A binder for this site on the Ascomycota ubiquitin-conjugating enzyme E2 2 faces a mixed chemical problem. Across a helix and neighbouring loops, greasy side chains lie among charges and exposed backbone, and covering the greasy parts risks stripping water from the polar ones.

The target sequence is: MSVSFASKRLAKELNKLNNGLPPGIELISADNFEEWFMDIRVLDDNPIYRDQIYRLKFKFSPQYPIEPPEVTFSKTTDRPIPLHPHIYSNGIICLDLLGSQGWSPVQNVETICMSLQSMLTGNSKAERPPGDEDFVRSNRQRPRDIDFYYHDNTV

The starting minibinder, 73 residues long, is: GLQENLRFARGAFEDFARVLKDDLPDDPEGRREAREEFQVFMRRMARILRGESRRTRELVFRFLRRKFRRYMQ

Modelled complex:
């Protein structure tokens, strides 16, 4: 009987997370290897995000880390979905790192959290992506299956 | 283009190989797992390259299989 590669990797990640996390990142729940919850907050005084804490849901496939996790912001009473031109109002995240070509298995839960923290920190536009209402109303795909237009066309 | 896809594939393989080296033991079970994970890696590469020409896909896949064979030696 063999323990899956995904399970071995997630056990190592969980141990590392329990031994310390970067500032502004907190482990909320990791009671299983299917779904984890993390909270992130921005560390500077960016007026869009200061004083707010955001909840992330990680959903892992059996092929993790070769395949990316599904990562979305999860709205709760005290955890809003951050306002950002690449984050839809339902929590779906348009980020190349999480998509088909940008993912690398050297990434992990911690580095994804840091990248999202950085994405919020660097943003000055308090808005949703163009077409947010239509996207949220009509989208039936899982986040990892969505083909976002997010490519530099100079390559 | 073919050269851009080969550079992408080489980088993707290097990351994949680094994960295997870090996370799998150097024993027969670890080597069996590496072969299984390589199949997962190849399925992912196939999905990424599904819009490329048949010739490009064949050359990239041949390149990747050669890289993995040498990694396993």
């Amino acid at each position: 009987m063999s323990v899956s590669f995904a399970s071995k990797r997630l056990a190592k990640e969980l141990n590392k997370l329990n031994n310390g996390l970067p500032p502004g990142i907190e482990l909320i729940s990791a009671d299983n290897f299917e779904e984890w919850f993390m909270d992130i907050r921005v560390l500077d005084d960016n007026p869009i995000y200061r004083d707010q804490i955001y909840r992330l849901k990680f959903k892992f496939s059996p092929q993790y880390p070769i395949e990316p996790p599904e990562v979305t912001f999860s709205k709760t009473t005290d955890r809003p979905i951050p306002l950002h031109p690449h984050i839809y109002s339902n929590g779906i995240i348009c980020l190349d790192l999480l998509g088909s070509q940008g993912w690398s298995p050297v990434q992990n839960v911690e580095t994804i959290c840091m990248s999202l923290q950085s994405m919020l920190t660097g943003n000055s536009k308090a808005e949703r992506p163009p077409g947010d209402e239509d996207f949220v109303r009509s989208n039936r795909q899982r986040p990892r299956d969505i083909d976002f237009y997010y490519h530099d066309n100079t390559v | 283009g073919l050269q851009e896809n080969l550079r992408f594939a080489r980088g993707a393989f290097e990351d994949f190989a680094r994960v295997l080296k870090d996370d799998l033991p150097d024993d027969p079970e670890g080597r069996r797992e590496a072969r299984e994970e390589f199949q997962v890696f190849m399925r992912r590469m196939a999905r990424i390259l599904r819009g490329e020409s048949r010739r490009t896909r064949e050359l990239v896949f041949r390149f990747l299989r050669r890289k993995f064979r040498r990694y396993m030696q």

All structures and binding outcomes here are computed predictions, with nothing measured in an assay. Each candidate is made from the best design so far, the incumbent, and compared with it.

## Candidate 1: R44K

Is predicted binding gained or reduced with R44K?

Result: Reduced. Arg44, on binder helix 2, rests against target Ile66 and Trp103 and hydrogen-bonds to the backbone of Ser100. With lysine, the binder cannot be placed reliably, suggesting that positive charge alone cannot replace arginine's broad, hydrogen-bonding tip.

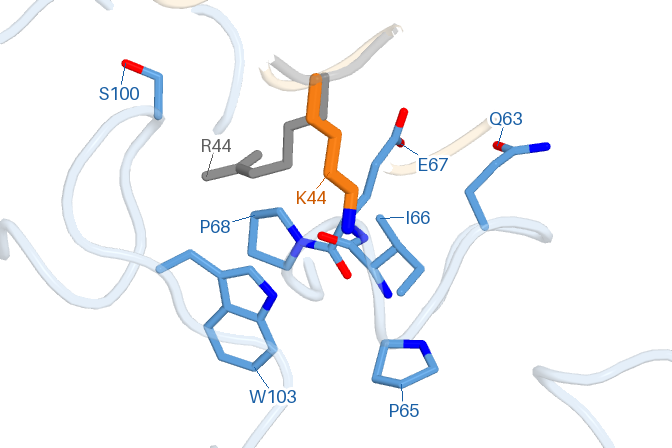
R44K is overlaid on the incumbent's pose, with the old side chain gray, the new one orange and target residues, including Ile66, Ser100 and Trp103, blue. Only one of the repeated predictions is pictured each time, with dashes for its possible hydrogen bonds; a bond that most other predictions lack is treated as absent in the text.

## Candidate 2: E37Q

Does E37Q improve the modelled interface?

Result: Yes, greatly, and the edit is kept. Either residue at this helix 2 position lies against target Phe5, and a neutral amide is probably cheaper than a charge to bury beside that ring. Binder Glu33 also trades its salt bridge with target Lys8 for contact with Phe5.

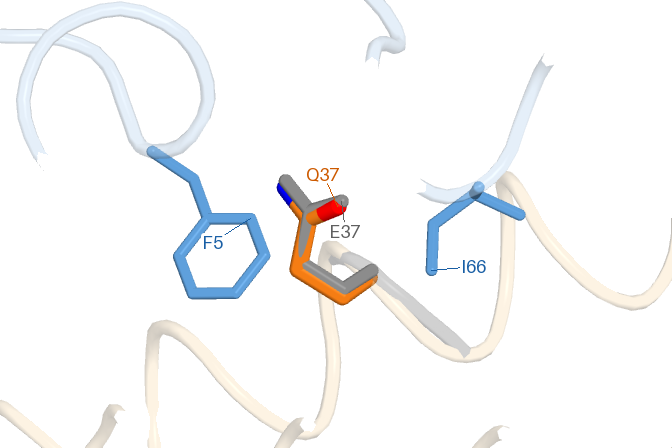
E37Q is shown beside target Phe5 and Ile66.

## Candidate 3: F16Y

Would you expect F16Y to make a better or a worse binder?

Result: A far worse one, as modelled. Both rings reach from helix 1 to target Ile66, and binder Arg44 gains contact there too. These contacts do not explain the drop, though burying the added hydroxyl may be costly.

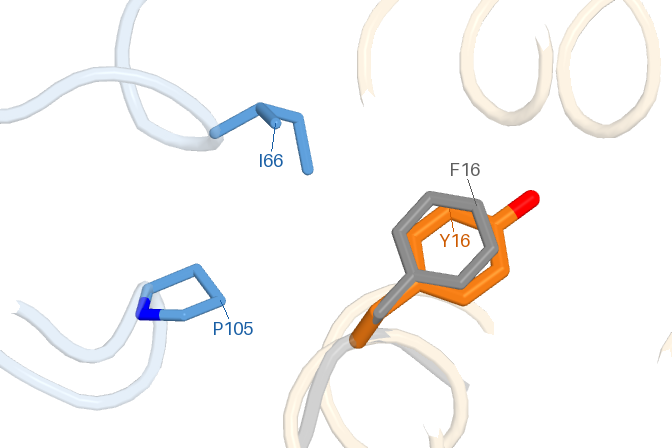
F16Y is shown beside target Ile66 and Pro105.

## Candidate 4: D23S

Should D23S be considered a downgrade from the incumbent?

Result: No, a predicted lateral move, so Asp23 stays on helix 1. Serine keeps contact with target Phe5 but loses the salt bridges to Arg9 and Lys12. Those may be worth little, or be offset as binder Phe8 meets target Gln101 and binder Leu20 meets target Phe5.

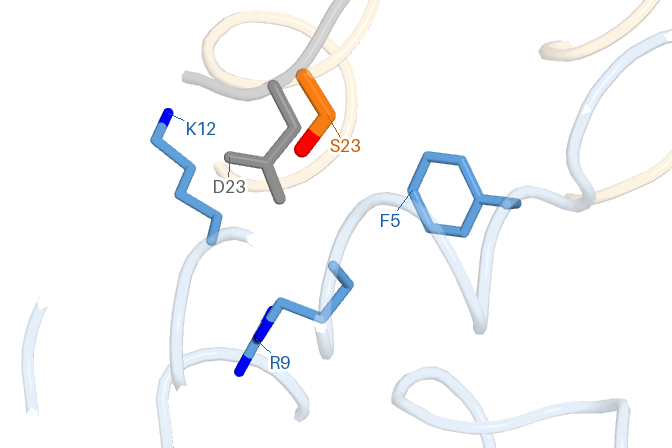
D23S is shown with target Phe5, Arg9 and Lys12.

## Candidate 5: D15T

Does predicted binding rise or fall with D15T?

Result: It falls sharply. Asp15, on binder helix 1, hydrogen-bonds to target Ser104 and sits against Pro105 and Val106. Threonine leaves the binding geometry uncertain, perhaps because its branched, neutral side chain cannot reproduce that bond.

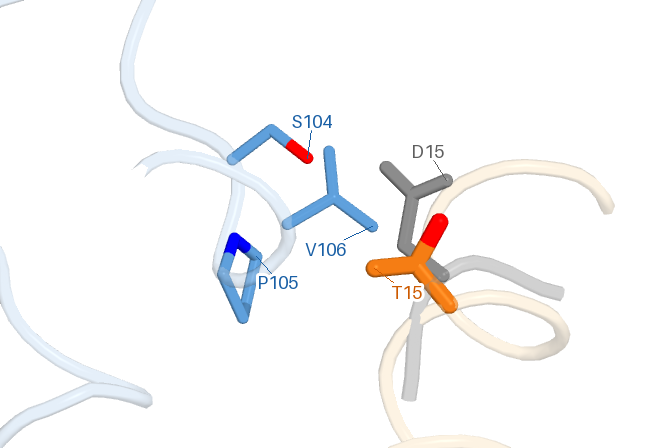
D15T is shown with target Ser104, Pro105 and Val106.

## Candidate 6: V19E

Does V19E improve complementarity with the target?

Result: No, predicted binding worsens greatly. Binder Val19, on helix 1, nestles among target Phe5, Pro105 and Val106. Glutamate yields no dependable arrangement, plausibly because this greasy patch offers a charge nothing in exchange for lost water.

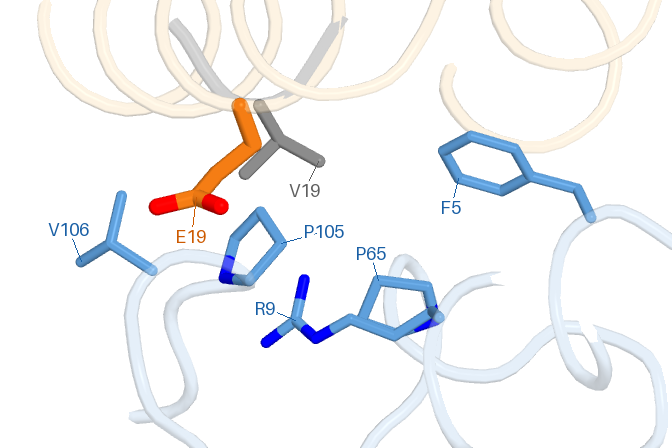
V19E is overlaid on the incumbent's pose near target Phe5, Pro105 and Val106.

## Candidate 7: A12Q

Can you judge whether A12Q makes a better or a worse binder?

Result: A better one in the prediction, and the new incumbent. Alanine on helix 1 makes no lasting target contact, whereas glutamine hydrogen-bonds to the backbone of target Trp103. Its length and polar tip apparently bridge a gap.

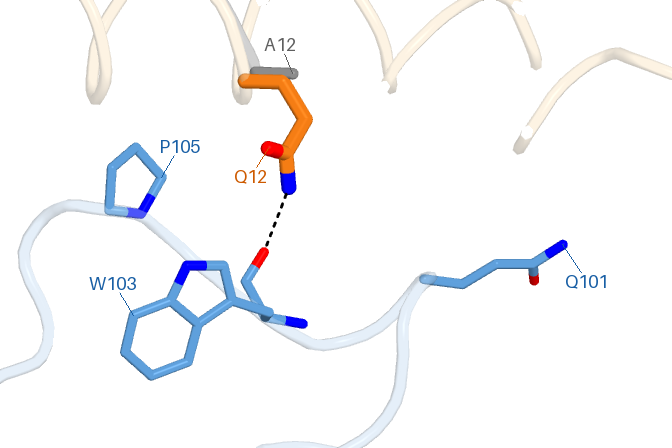
A12Q is shown with target Gln101, Trp103 and Pro105.

## Candidate 8: Q37E

Does Q37E count as a downgrade?

Result: Yes, a predicted downgrade. Glutamate still touches target Phe5, and binder Glu33 regains its salt bridge to target Lys8. That bridge seems not to repay the cost of returning a charge beside the ring.

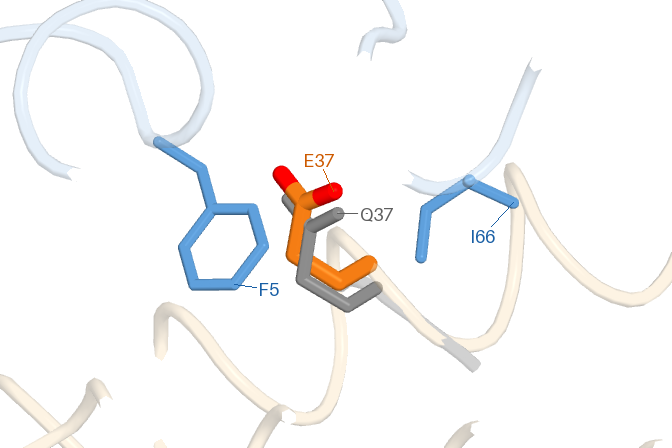
Q37E is shown beside target Phe5 and Ile66.

## Candidate 9: E33N

Is computed binding gained or reduced with E33N?

Result: Reduced. Binder Glu33, on helix 2, leans on target Phe5, which the shorter asparagine only grazes, so reach may matter. The backbone of binder Asp22 also loses its hydrogen bond to target Lys12.

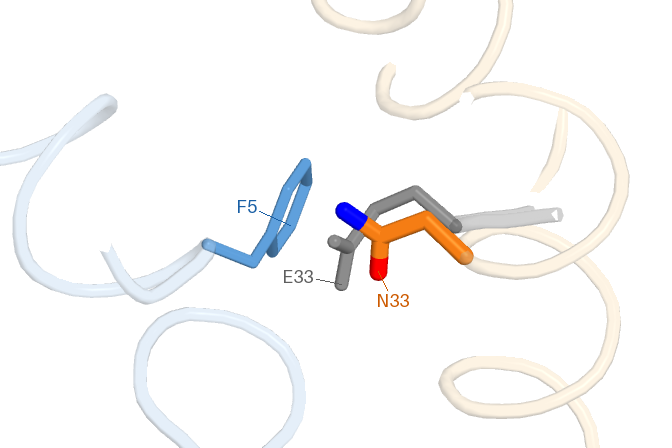
E33N is shown beside target Phe5.

## Candidate 10: E33R and R44G

Do E33R and R44G together improve the interface?

Result: No, predicted binding is far worse. In the incumbent, Glu33 touches target Phe5 and Arg44 bonds to the backbone of target Ser100 and Trp103; the candidate cannot be positioned with confidence. Glycine removes the bonding side chain and may loosen helix 2, but neither edit can be blamed alone.

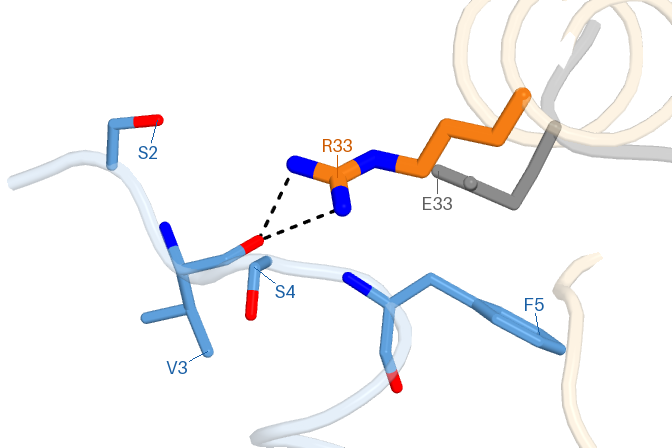
E33R is shown with target Ser2, Val3, Ser4 and Phe5.

## Candidate 11: R47N

Would you call the R47N candidate a better or a worse binder?

Result: Neither; predicted binding stays comparable, and the incumbent stands. Arg47, on binder helix 2, forms a salt bridge with target Glu67, while asparagine holds no steady contact. The bridge appears dispensable, perhaps because water competes for the charges.

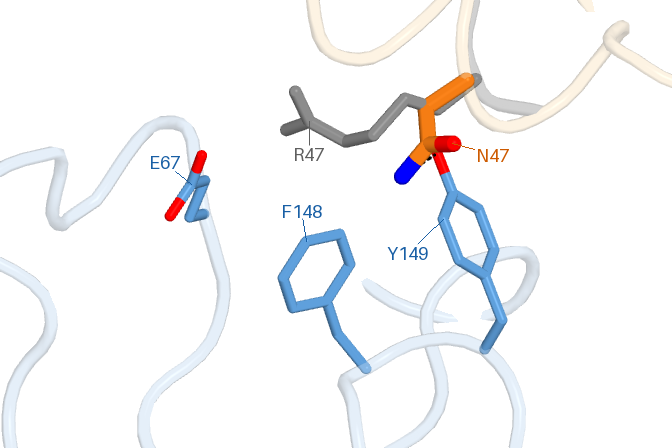
R47N is shown with target Glu67, Phe148 and Tyr149.

## Candidate 12: R18I

Is R18I a step down from the incumbent?

Result: No, a predicted upgrade, and it carries forward. Both side chains extend from helix 1 to target Val106. Isoleucine probably suits that nonpolar neighbour better than a flexible, charged arginine does.

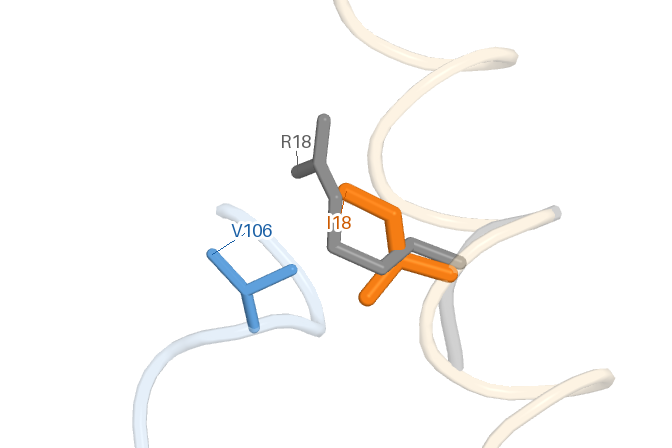
R18I is shown beside target Val106.

## Candidate 13: D27T

Does D27T strengthen or weaken predicted binding?

Result: Neither; it is about unchanged, and Asp27 stays. This binder loop position has no persistent target contact with either residue, which likely explains the indifference.

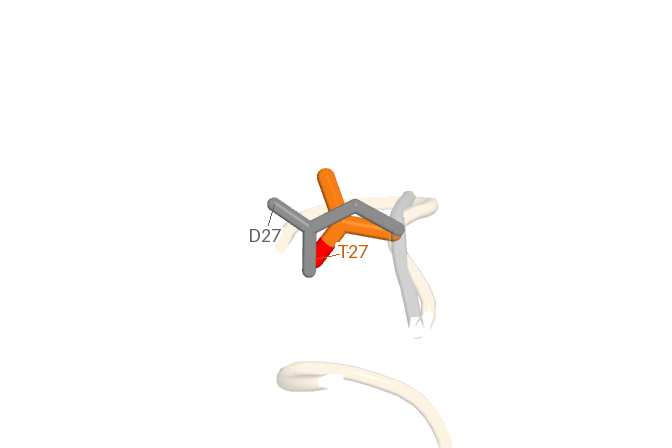
D27T is shown with no target residue close enough to draw.

## Candidate 14: Q37M

Does Q37M improve the fit to the target?

Result: No, modelled binding is much the same, and Gln37 stays. Methionine keeps target Phe5 and adds Ile66, while binder Glu33 pairs with target Lys8. Target Phe5 gains binder Val40 but loses Val19, Asp23 and Leu24, so the changes may cancel.

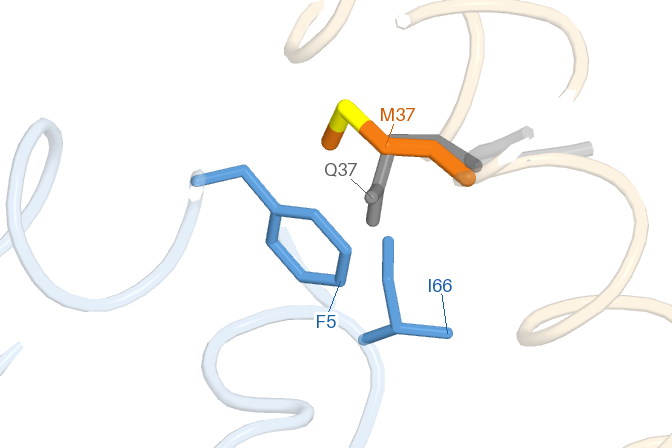
Q37M is shown beside target Phe5 and Ile66.

## Candidate 15: D15N

Does D15N turn this into a better or a worse binder?

Result: A worse one, by prediction. Asparagine retains the hydrogen bond to target Ser104 and contact with Val106, but loses Pro105. Aspartate's charge may make it the stronger hydrogen-bond acceptor, which also fits the threonine outcome.

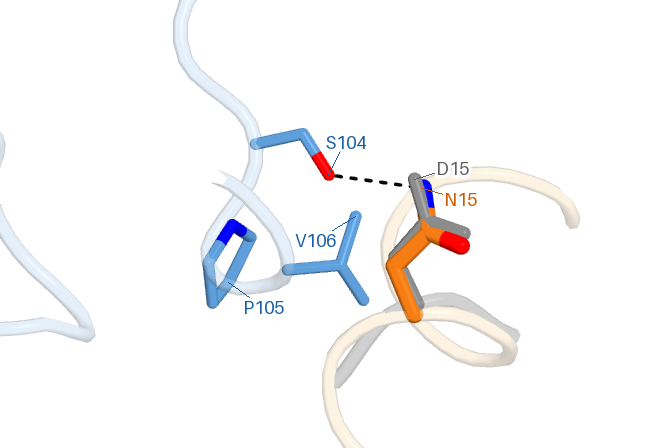
D15N is shown with target Ser104, Pro105 and Val106.

## Candidate 16: R47Y

Should we regard R47Y as a downgrade?

Result: No, essentially a lateral move in the prediction, so Arg47 remains. Arginine now only brushes target Asp145, whereas tyrosine hydrogen-bonds to it and touches target Ser100. Added contacts at this position seem to buy little.

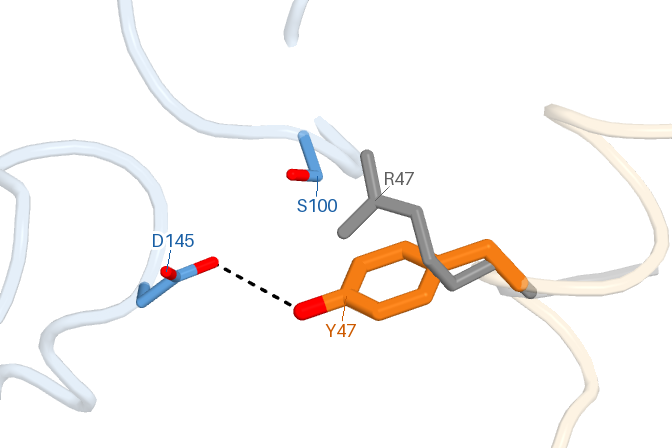
R47Y is shown with target Ser100 and Asp145.

## Candidate 17: Q12M and I48V

Is predicted binding gained or reduced with Q12M plus I48V?

Result: Reduced. Methionine loses the backbone hydrogen bond to target Trp103 and merely skims that loop. On helix 2, the smaller valine keeps target Gln101 but loses Ser100, and binder Phe8 parts from Gln101. Either edit could be responsible.

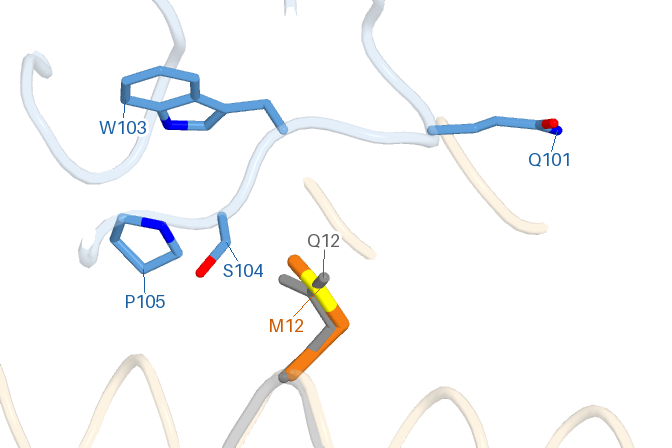
Q12M is shown with target Gln101, Trp103, Ser104 and Pro105.

## Candidate 18: R44L

Does R44L improve complementarity at the interface?

Result: No, computed binding worsens greatly. Leucine settles against target Ile66, giving up arginine's contact with target Trp103 and its backbone bonds to Ser100 and Trp103. Nonpolar contact apparently cannot substitute for those bonds.

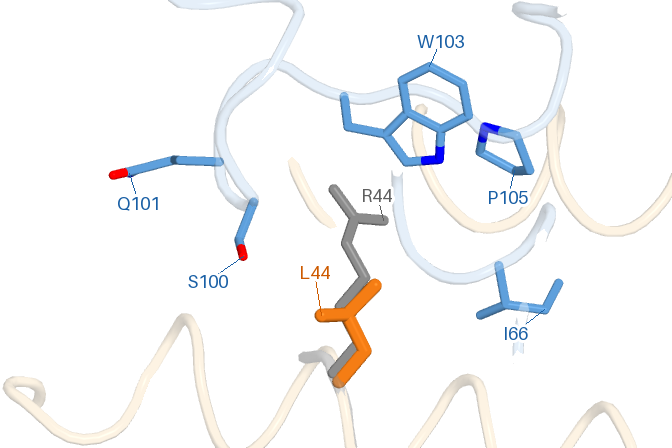
R44L is shown with target Ile66, Ser100 and Trp103.

## Candidate 19: F8Y and D23L

Would you expect F8Y with D23L to make a better or a worse binder?

Result: A better one, as modelled, and both helix 1 edits are kept. Tyrosine preserves contact with target Gln101 and adds a hydrogen bond to its backbone. Leucine gives up the salt bridges to target Arg9 and Lys12 and lies against Phe5 and Arg9.

Binder Asp22 now rests against target Lys12 in a salt bridge, binder Leu20 reaches target Phe5, and binder Asp15 loses target Pro105. The new hydrogen bond and the greasier cover may both help, but their shares cannot be separated.

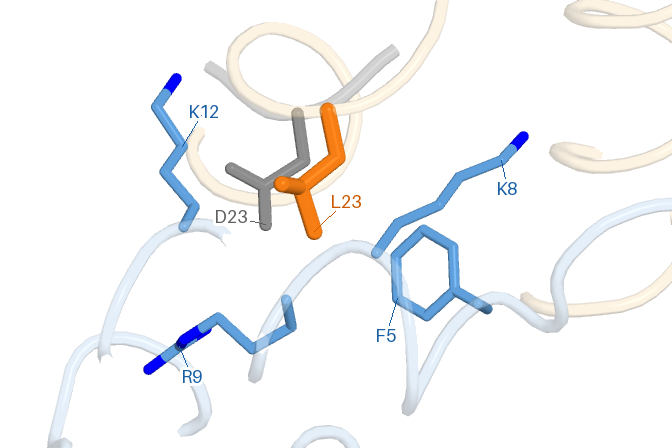
D23L is shown with target Phe5, Lys8, Arg9 and Lys12.

## What the predictions favor

Candidate 19 is the best overall, carrying F8Y, A12Q, R18I, D23L and E37Q. It is predicted to bind far better than the start, with a confidently modelled interface.

Its sequence is: GLQENLRYARGQFEDFAIVLKDLLPDDPEGRREAREQFQVFMRRMARILRGESRRTRELVFRFLRRKFRRYMQ

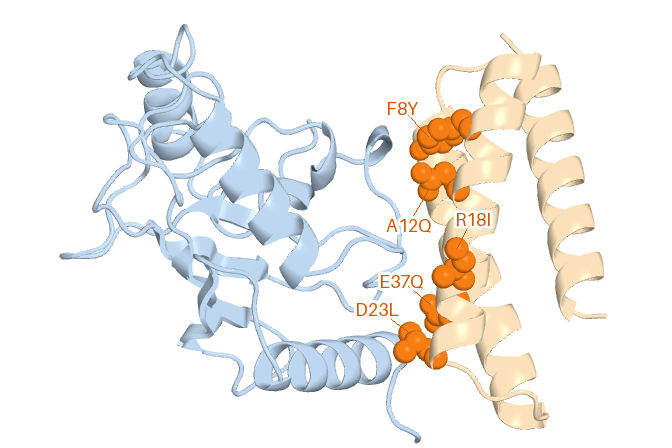
The final complex is shown with the target pale blue, the binder pale orange and side chains that differ from the start as orange spheres.

Along the target stretch from Ser100 to Ser104, the predictions favor specific hydrogen-bonding partners: binder Arg44, Asp15 and Gln12. Over target Phe5, Ile66, Pro105 and Val106, they favor nonpolar binder residues, namely Phe16, Ile18 and Val19, along with an uncharged glutamine or methionine at 37 and the reach of Glu33. Binder Tyr8 and Leu23 are favored as a pair, while positions 27 and 47 tolerate the edits tried.

The predictions argue against glutamate at binder positions 19 or 37, tyrosine at 16, asparagine at 33, and even conservative replacements of Asp15 or Arg44. Salt bridges from binder positions 23 and 47 appear optional.